The starting design is a 73-residue minibinder that lays two helices against an N-acetyltransferase from Virgisporangium aurantiacum.

Target sequence: MPRNPFRGTHPRPFRRMMEGMLAMSPPSRDIVLSTGSVALVPLDAGHLDDMWAAMTESAGALRGTMAWWRDDQTKNDIAAWTSYAESAWQQGTLYAFSVVDAAGGRYLGACSLENVDATRASTNLSYWVRSSATGRGIASGAARRLARWAVDDLGLARVEITMVATNAASIATARKSGAVFEGRLRNRARWSGESHDMMVFSFVPRDFTSSAG

Starting binder: SNKEIAEDLRELEEFVLALLDKAFFKAINEFTKKHGSGTFNDTVKYYKMYLEFQKEIREAFKELIKEVEEEEE

In silico complex, binder last:
């Protein structure tokens, strides 16, 4: 009478391993990170239509400045990304937010913590704002608010912002956010068959001790 | 009993899928760290393939459980 080898064993060797692995608690997805005029809310499937519209509106600005941009992207590709982001949140590897107008909930862009590295206590922060909403301090406010959350709530020691050296808007945004410029890395990135210099900015915990209050 | 084995297979399925998710997202995270910007499209492609693979695993478990339950008849 064959038995399942997993049944009848002491539950501690196998089930304790499972319990330990499943005991990780990601941050709640009910959170709202406010900057006053805008809010950062976790990205979900309900944002897909608005996100796609904002990307379509912003194609000219995103092409050439964002390595991930493709002219042949489909809405289905963005839906897959949204689904990925929801799952990655639960796994602690990516925390993607939609940036929305606090008053009316209008989708304004995205701000995310990427490449979360628990060993180094570090992450990369990315952002973009739809073309019709640029020039209003939205991206810089969102970036600082998210970096503060990463430091204060996730306990991260470093939040990095990188961009190609020719992306003047993103550089200005990083400076306005209070991120500290660390350097220009030669030929750090490669896409579309070409190498690009990358600018590096960062936040660390001491950046929030006086202004966060 | 085959009923007990079927119940164990359902529990094993949950464990296998949970572990597979953890491994997949860890692997993608390491891949993007090593290869830098421009890996978004690869991530989307691999995730779509991963979702299809998960469906096949669920169907395989469904068939195995059915075989075990039917063998006592």
């Amino acid at each position: 009478m064959p038995r399942n080898p997993f049944r009848g064993t002491h539950p501690r060797p196998f089930r304790r391993m499972m319990e330990g692995m499943l005991a990780m608690s990601p941050p709640s997805r009910d959170i709202v990170l406010s900057t006053g005029s805008v809010a950062l809310v976790p990205l979900d499937a309900g944002h897909l239509d608005d996100m796609w519209a904002a990307m379509t509106e912003s194609a000219g600005a995103l092409r050439g400045t964002m390595a991930w941009w493709r002219d042949d992207q489909t809405k289905n590709d963005i839906a897959a990304w949204t689904s990925y982001a929801e799952s990655a949140w639960q796994q602690g590897t990516l925390y993607a937010f939609s940036v929305v107008d606090a008053a009316g909930g209008r989708y304004l862009g995205a701000c995310s913590l990427e490449n979360v590295d628990a060993t180094r206590a570090s992450t990369n922060l990315s952002y973009w704002v739809r073309s019709s909403a640029t020039g209003r301090g939205i991206a810089s406010g969102a970036a600082r608010r998210l970096a503060r959350w990463a430091v204060d709530d996730l306990g991260l020691a470093r939040v990095e912002i990188t961009m190609v050296a020719t992306n003047a808007a993103s550089i200005a945004t990083a400076r306005k956010s209070g991120a500290v410029f660390e350097g220009r890395l030669r030929n750090r990135a490669r896409w579309s068959g070409e190498s690009h210099d990358m600018m590096v900015f960062s936040f660390v915990p001491r950046d929030f001790t006086s202004s966060a209050g | 009993s085959n009923k007990e084995i079927a119940e164990d297979l359902r529990e094993l399925e949950e464990f296998v899928l949970a572990l597979l998710d953890k491994a997949f997202f860890k692997a993608i995270n390491e891949f993007t760290k090593k290869h830098g910007s421009g890996t978004f499209n690869d991530t989307v492609k691999y995730y779509k393939m991963y979702l299809e693979f998960q469906k096949e695993i669920r169907e395989a478990f469904k068939e195995l459980i059915k075989e075990v339950e039917e063998e006592e008849e």

The binder's first helix runs from the target's N-terminal region to the loop around target Asn115, resting Phe25 beside target Tyr84. The second covers target Trp68, Asp77 and Trp81. Mutations are always in the binder, and each step is compared with the working design, the best so far. All structures and outcomes here are computed, not measured.

The first step puts methionine in place of Glu7 and Phe40, and glutamine in place of Phe15. Phe40 lies against target Trp68 and Trp81; the others only graze the target. Predicted binding is unchanged, so the starting design stays. Met40 meets both tryptophans, suggesting that a ring is optional there, and Gln15 reaches target Met18.

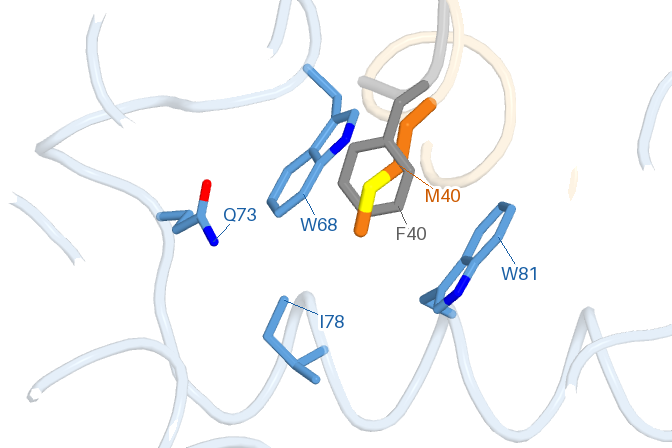
Methionine (orange) in place of Phe40 (gray), with target Trp68 and Trp81 (blue). Throughout, dashed lines are the polar contacts of just the one model drawn; the text goes by what most predictions agree on, which may be fewer bonds.

Next comes tryptophan in place of Phe25 and phenylalanine in place of Ile28. Both original residues touch target Tyr84, and Phe25 also meets target Ser87, Ala88 and Gln91. The predicted loss is large. No reliable placement emerges; perhaps the larger side chains crowd that tyrosine.

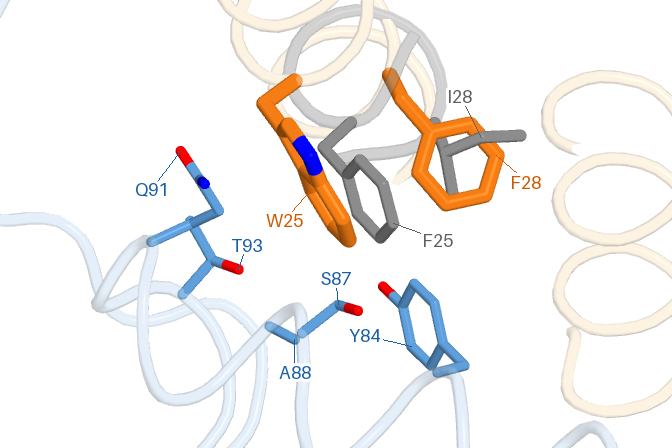
Tryptophan and phenylalanine in place of Phe25 and Ile28, near target Tyr84 and Gln91.

Asparagine in place of Phe25, valine in place of Phe40 and methionine in place of Thr43 alter residues covering target Tyr84, Trp68 and Trp81. Predicted binding is sharply reduced. The binder's position becomes uncertain, though lost aromatic packing is a plausible cause.

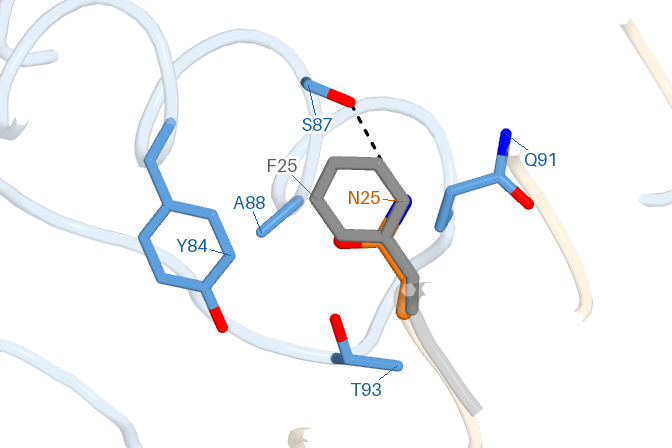
Asparagine in place of Phe25, beside target Tyr84 and Ala88.

Another step puts valine in place of Thr32, glutamate in place of Asn41, and isoleucine in place of Val44 and Tyr47. Thr32 hydrogen-bonds to target Asn115, Asn41 to target Arg70, and Tyr47 to target Ser83 and Ser87; Val44 touches target Asp77 and Trp81. This is computed to be very unfavorable. No dependable complex results, possibly because several polar contacts are disturbed together.

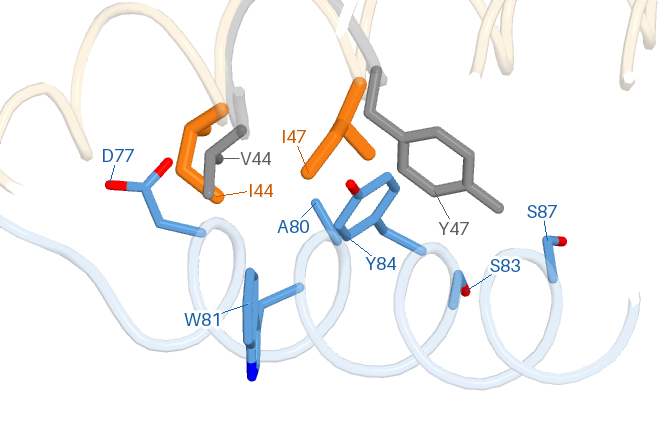
Isoleucine in place of Tyr47 and Val44, along target Trp81, Ser83 and Tyr84.

The next step puts valine in place of Ala6, tyrosine in place of Asp8, serine in place of Thr32 and arginine in place of Phe40. Ala6 has no lasting contact, Asp8 pairs with target Asn4 and Arg7, Thr32 with target Asn115, and Phe40 with the target's tryptophans. Predicted binding is improved, and all four mutations are kept. Tyr8 settles against target Phe6 and Phe14, Ser32 only brushes its partner, Arg40 retains both tryptophans, and Asn41 hydrogen-bonds to the backbone of target Trp68. The new aromatic packing may help, though no mutation is tested alone.

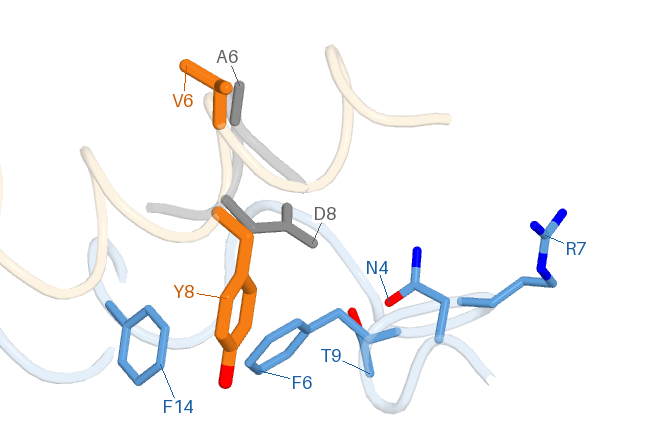
Tyrosine and valine in place of Asp8 and Ala6, with target Phe6 and Phe14.

Now methionine goes in place of Glu7, aspartate in place of Phe15 and histidine in place of Ser32. Only Phe15 is well engaged, against target Phe14, Met17 and Met18. Predicted binding is unchanged, and the working design stands. The binder shifts and Asp15 finds no partner, suggesting that this packing is dispensable.

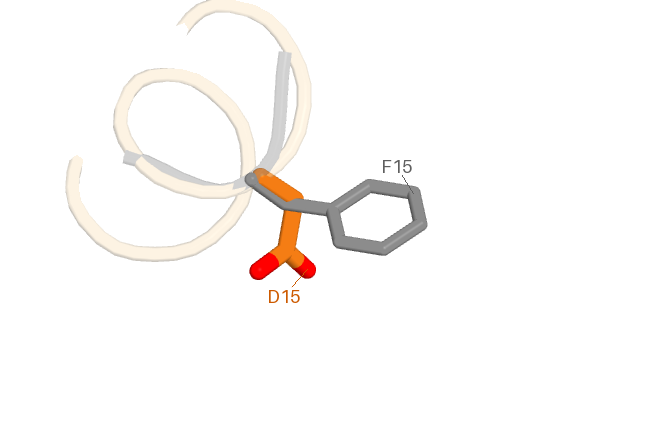
Aspartate in place of Phe15, with the earlier binder overlaid on the new pose and no target residue near enough to draw.

Methionine in place of Ile28, which touches target Tyr84, is paired with glycine in place of Ser37, a loop residue grazing target Met198. The result is a predicted gain, and both are carried forward. Met28 keeps the tyrosine contact, Phe24 joins it, Ser32 hydrogen-bonds to target Asn115, and Thr43 reaches target Trp81. Flexibility in the side chain or loop may let the helices seat better.

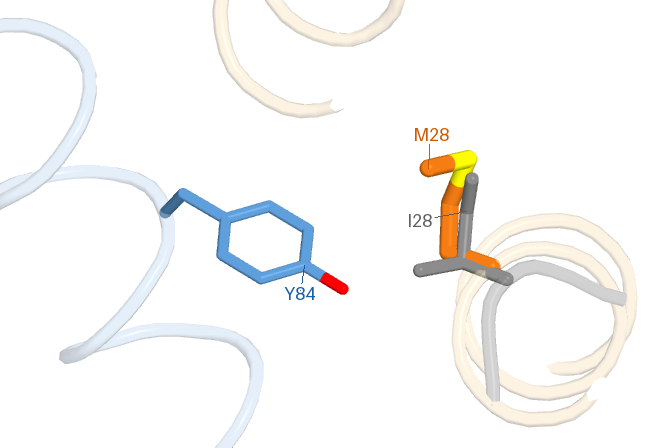
Methionine in place of Ile28, beside target Tyr84.

Tyrosine in place of Phe25 and threonine in place of Ser32 change residues contacting target Tyr84 and Asn115, respectively. The pair is expected to reduce affinity. Both keep their partners, while Val44 slips off target Asp77; the contacts offer no clear explanation.

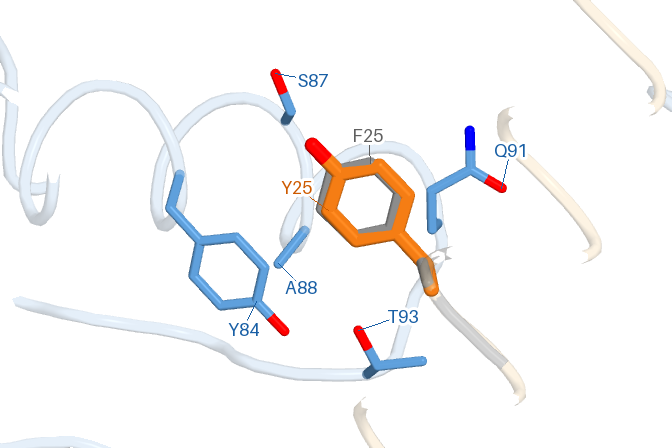
Tyrosine in place of Phe25, near target Tyr84 and Gln91.

On the second helix, isoleucine goes in place of Val44, arginine in place of Lys48 and alanine in place of Met49. Val44 touches target Asp77 and Trp81, Lys48 forms a salt bridge with that aspartate, and Met49 has no partner. The step is computed to be favorable, and all three join the working design. Ile44 keeps both contacts, while Arg48 preserves the bridge and hydrogen-bonds to the backbone of target Asn76. The larger side chains may fit this surface more closely.

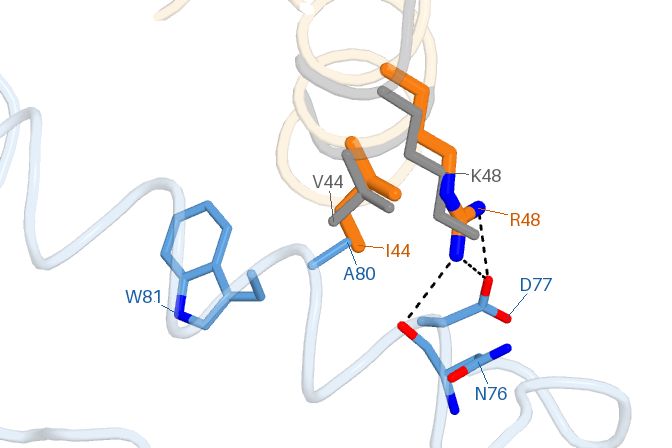
Arginine and isoleucine in place of Lys48 and Val44, with target Asn76, Asp77 and Trp81.

Valine in place of Thr43, which lies against target Trp81 and Tyr84, comes with lysine in place of Glu63, outside the interface. Predicted binding holds level, and neither is adopted. Val43 keeps only the tyrosine, but its threonine-like size probably suffices.

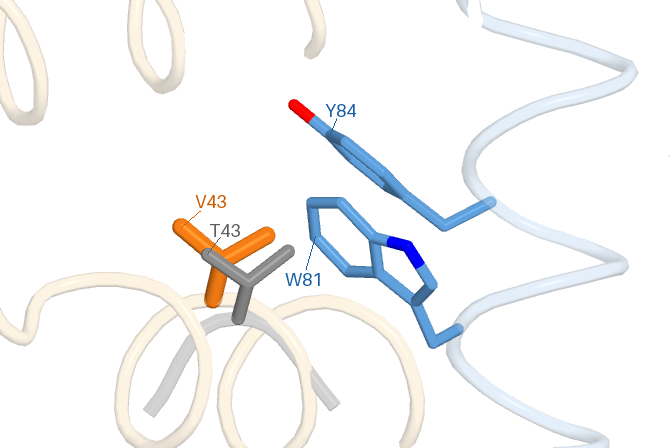
Valine in place of Thr43, beside target Trp81 and Tyr84.

The following step puts serine in place of Gly37, phenylalanine in place of Arg40, histidine in place of Tyr47 and arginine in place of Glu73. Arg40 covers the target's tryptophans and Tyr47 meets target Ser83 and Tyr84; the others touch little or nothing. The set is predicted to impair binding. Packing persists, but His47 lacks the hydrogen bond to target Ser83, which may contribute alongside the two reversions.

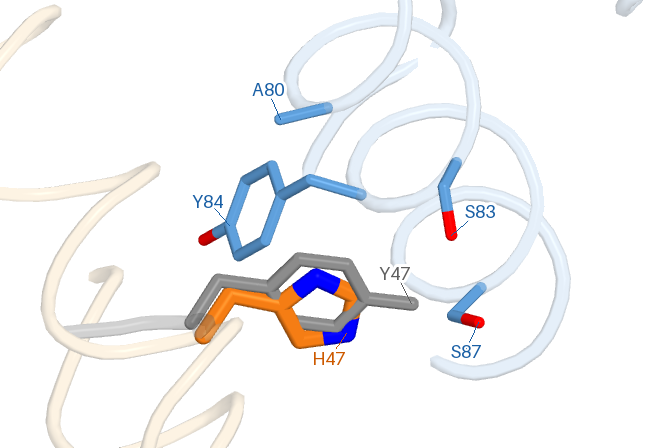
Histidine in place of Tyr47, near target Ser83 and Tyr84.

Tyrosine in place of Asn41, which contacts target Trp68 and Arg70, accompanies glutamate in place of the unengaged Lys45. Predicted binding is unchanged, so neither is kept. Tyr41 adds packing and a hydrogen bond to target Gln73, while Glu45 sits near the like-charged target Asp77. Extra contacts need not bring a predicted gain.

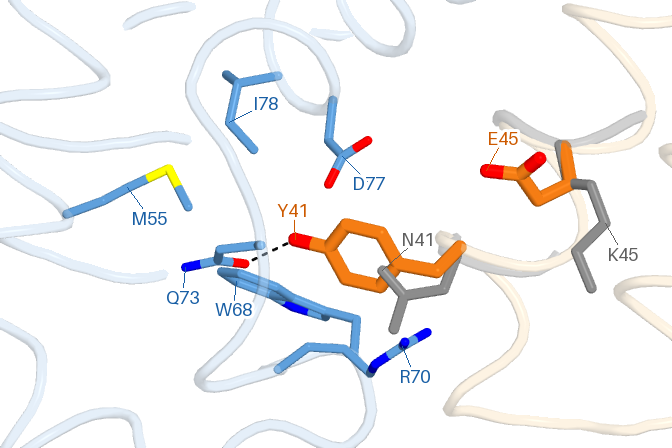
Tyrosine and glutamate in place of Asn41 and Lys45, with target Arg70, Gln73 and Asp77.

Next are proline in place of Ser1, isoleucine in place of Glu11, tryptophan in place of Phe25 and aspartate in place of Asn41. Ser1 grazes target Asn4, Glu11 forms a salt bridge with target Arg12, Phe25 sits by target Tyr84, and Asn41 bonds to target Trp68. A large predicted loss follows. Trp25 keeps its partners and Asp41 pairs with target Arg70, but the earlier bridge and bond vanish, and Tyr8 and Leu12 leave target Phe14. The first helix may be seated less well.

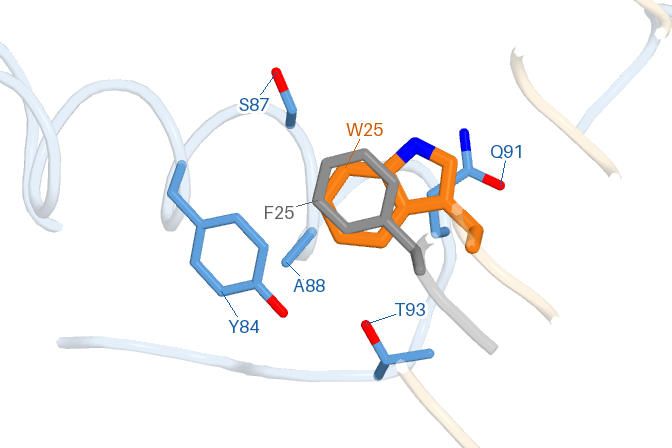
Tryptophan in place of Phe25, beside target Tyr84 and Ala88.

Isoleucine in place of Leu12 is combined with tyrosine in place of Phe15 and Thr43, and valine in place of Glu72. Leu12 and Phe15 share target Phe14, Thr43 touches target Trp81 and Tyr84, and Glu72 is free. Predicted binding is greatly reduced. Tyr43 hydrogen-bonds to target Asn115, but the binder shifts and loses its packing against target Phe14, perhaps displaced by bulk at position 43.

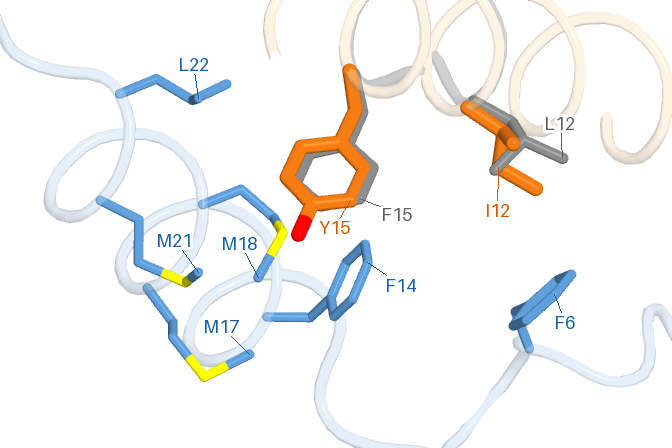
Tyrosine and isoleucine in place of Phe15 and Leu12, with target Phe14, Met18 and Leu22.

Glycine in place of Phe15, tyrosine in place of Asn41 and valine in place of Thr43 alter residues touching target Phe14, Arg70 and Trp81, respectively. The step is computed to be neutral and is set aside. Gly15 makes little contact, while Tyr41 again bonds to target Gln73, which may compensate.

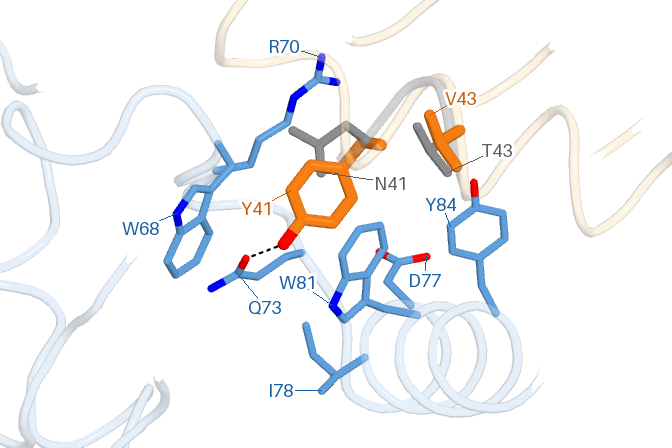
Tyrosine and valine in place of Asn41 and Thr43, near target Gln73 and Tyr84.

Arginine in place of Glu7 comes with lysine in place of Ser32 and histidine in place of Arg40. Glu7 is unengaged, Ser32 bonds to target Asn115, and Arg40 covers the target's tryptophans. This is expected to reduce affinity substantially. His40 keeps both partners, but the hydrogen bonds at binder positions 32 and 41 disappear. Each is lost harmlessly in other steps, so the cause is unclear.

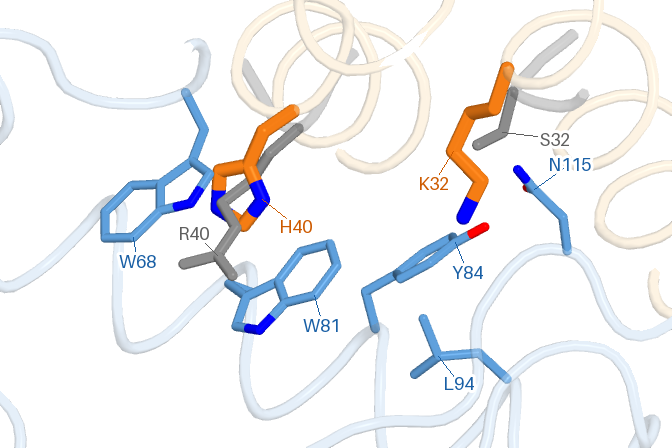
Histidine and lysine in place of Arg40 and Ser32, with target Trp68, Trp81 and Asn115.

Phenylalanine in place of Leu19, isoleucine in place of Phe25 and glutamate in place of Lys33 change residues contacting target Met21, Tyr84 and Asp117, respectively. Predicted binding is reduced. Phe19 and Ile25 retain their packing, but Glu33 turns a salt bridge into a meeting of negative charges, a likely contributor.

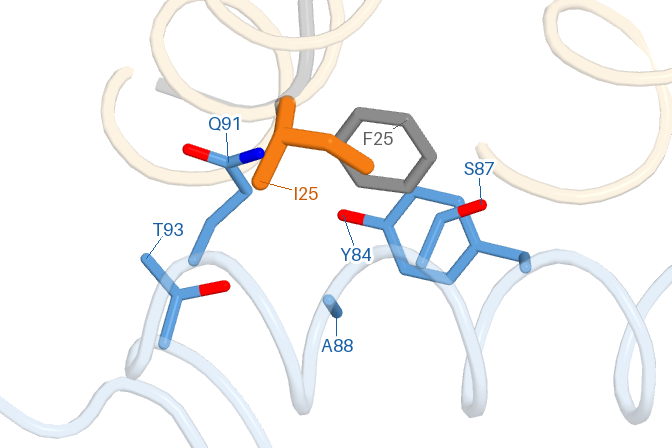
Isoleucine in place of Phe25, near target Tyr84 and Thr93.

The best design is therefore the working design carrying Val6, Tyr8, Met28, Ser32, Gly37, Arg40, Ile44, Arg48 and Ala49. Its interface is confidently modelled, and its predicted binding is greatly improved over the start.

Final binder: SNKEIVEYLRELEEFVLALLDKAFFKAMNEFSKKHGGGTRNDTIKYYRAYLEFQKEIREAFKELIKEVEEEEE

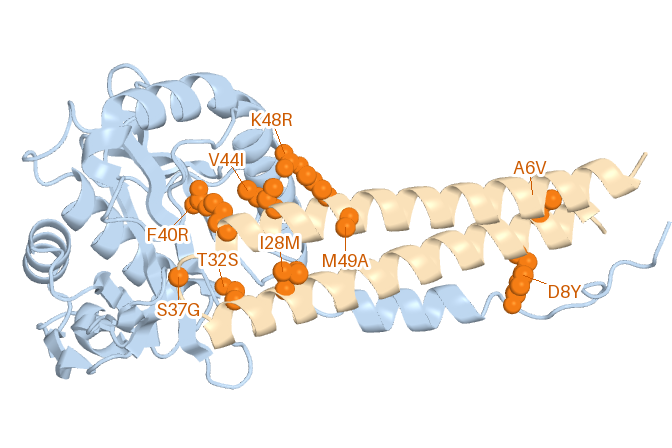
The final complex, with the target pale blue, the binder pale orange and mutated side chains as orange spheres.

Against this target, the predictions favor covering its aromatic residues with well-fitted side chains: Tyr8 and Leu12 at target Phe14; Phe25, Met28 and Tyr47 around target Tyr84; and Arg40, Thr43 and Ile44 over target Trp81. Position 40 appears to accept a long flexible chain, and position 43 suits a small branched one. The favored polar contacts are Tyr47 to target Ser83, Ser32 to target Asn115, and positive charges at binder positions 33 and 48 facing target Asp117 and Asp77. Binder position 15 can give up its ring, and position 41 tolerates tyrosine.

The predictions disfavor bulk at position 43, negative charge at 33, and replacing Phe25 or Tyr47, since every step altering either brings a predicted loss. Because the mutations come in groups, these preferences for individual positions remain inferences.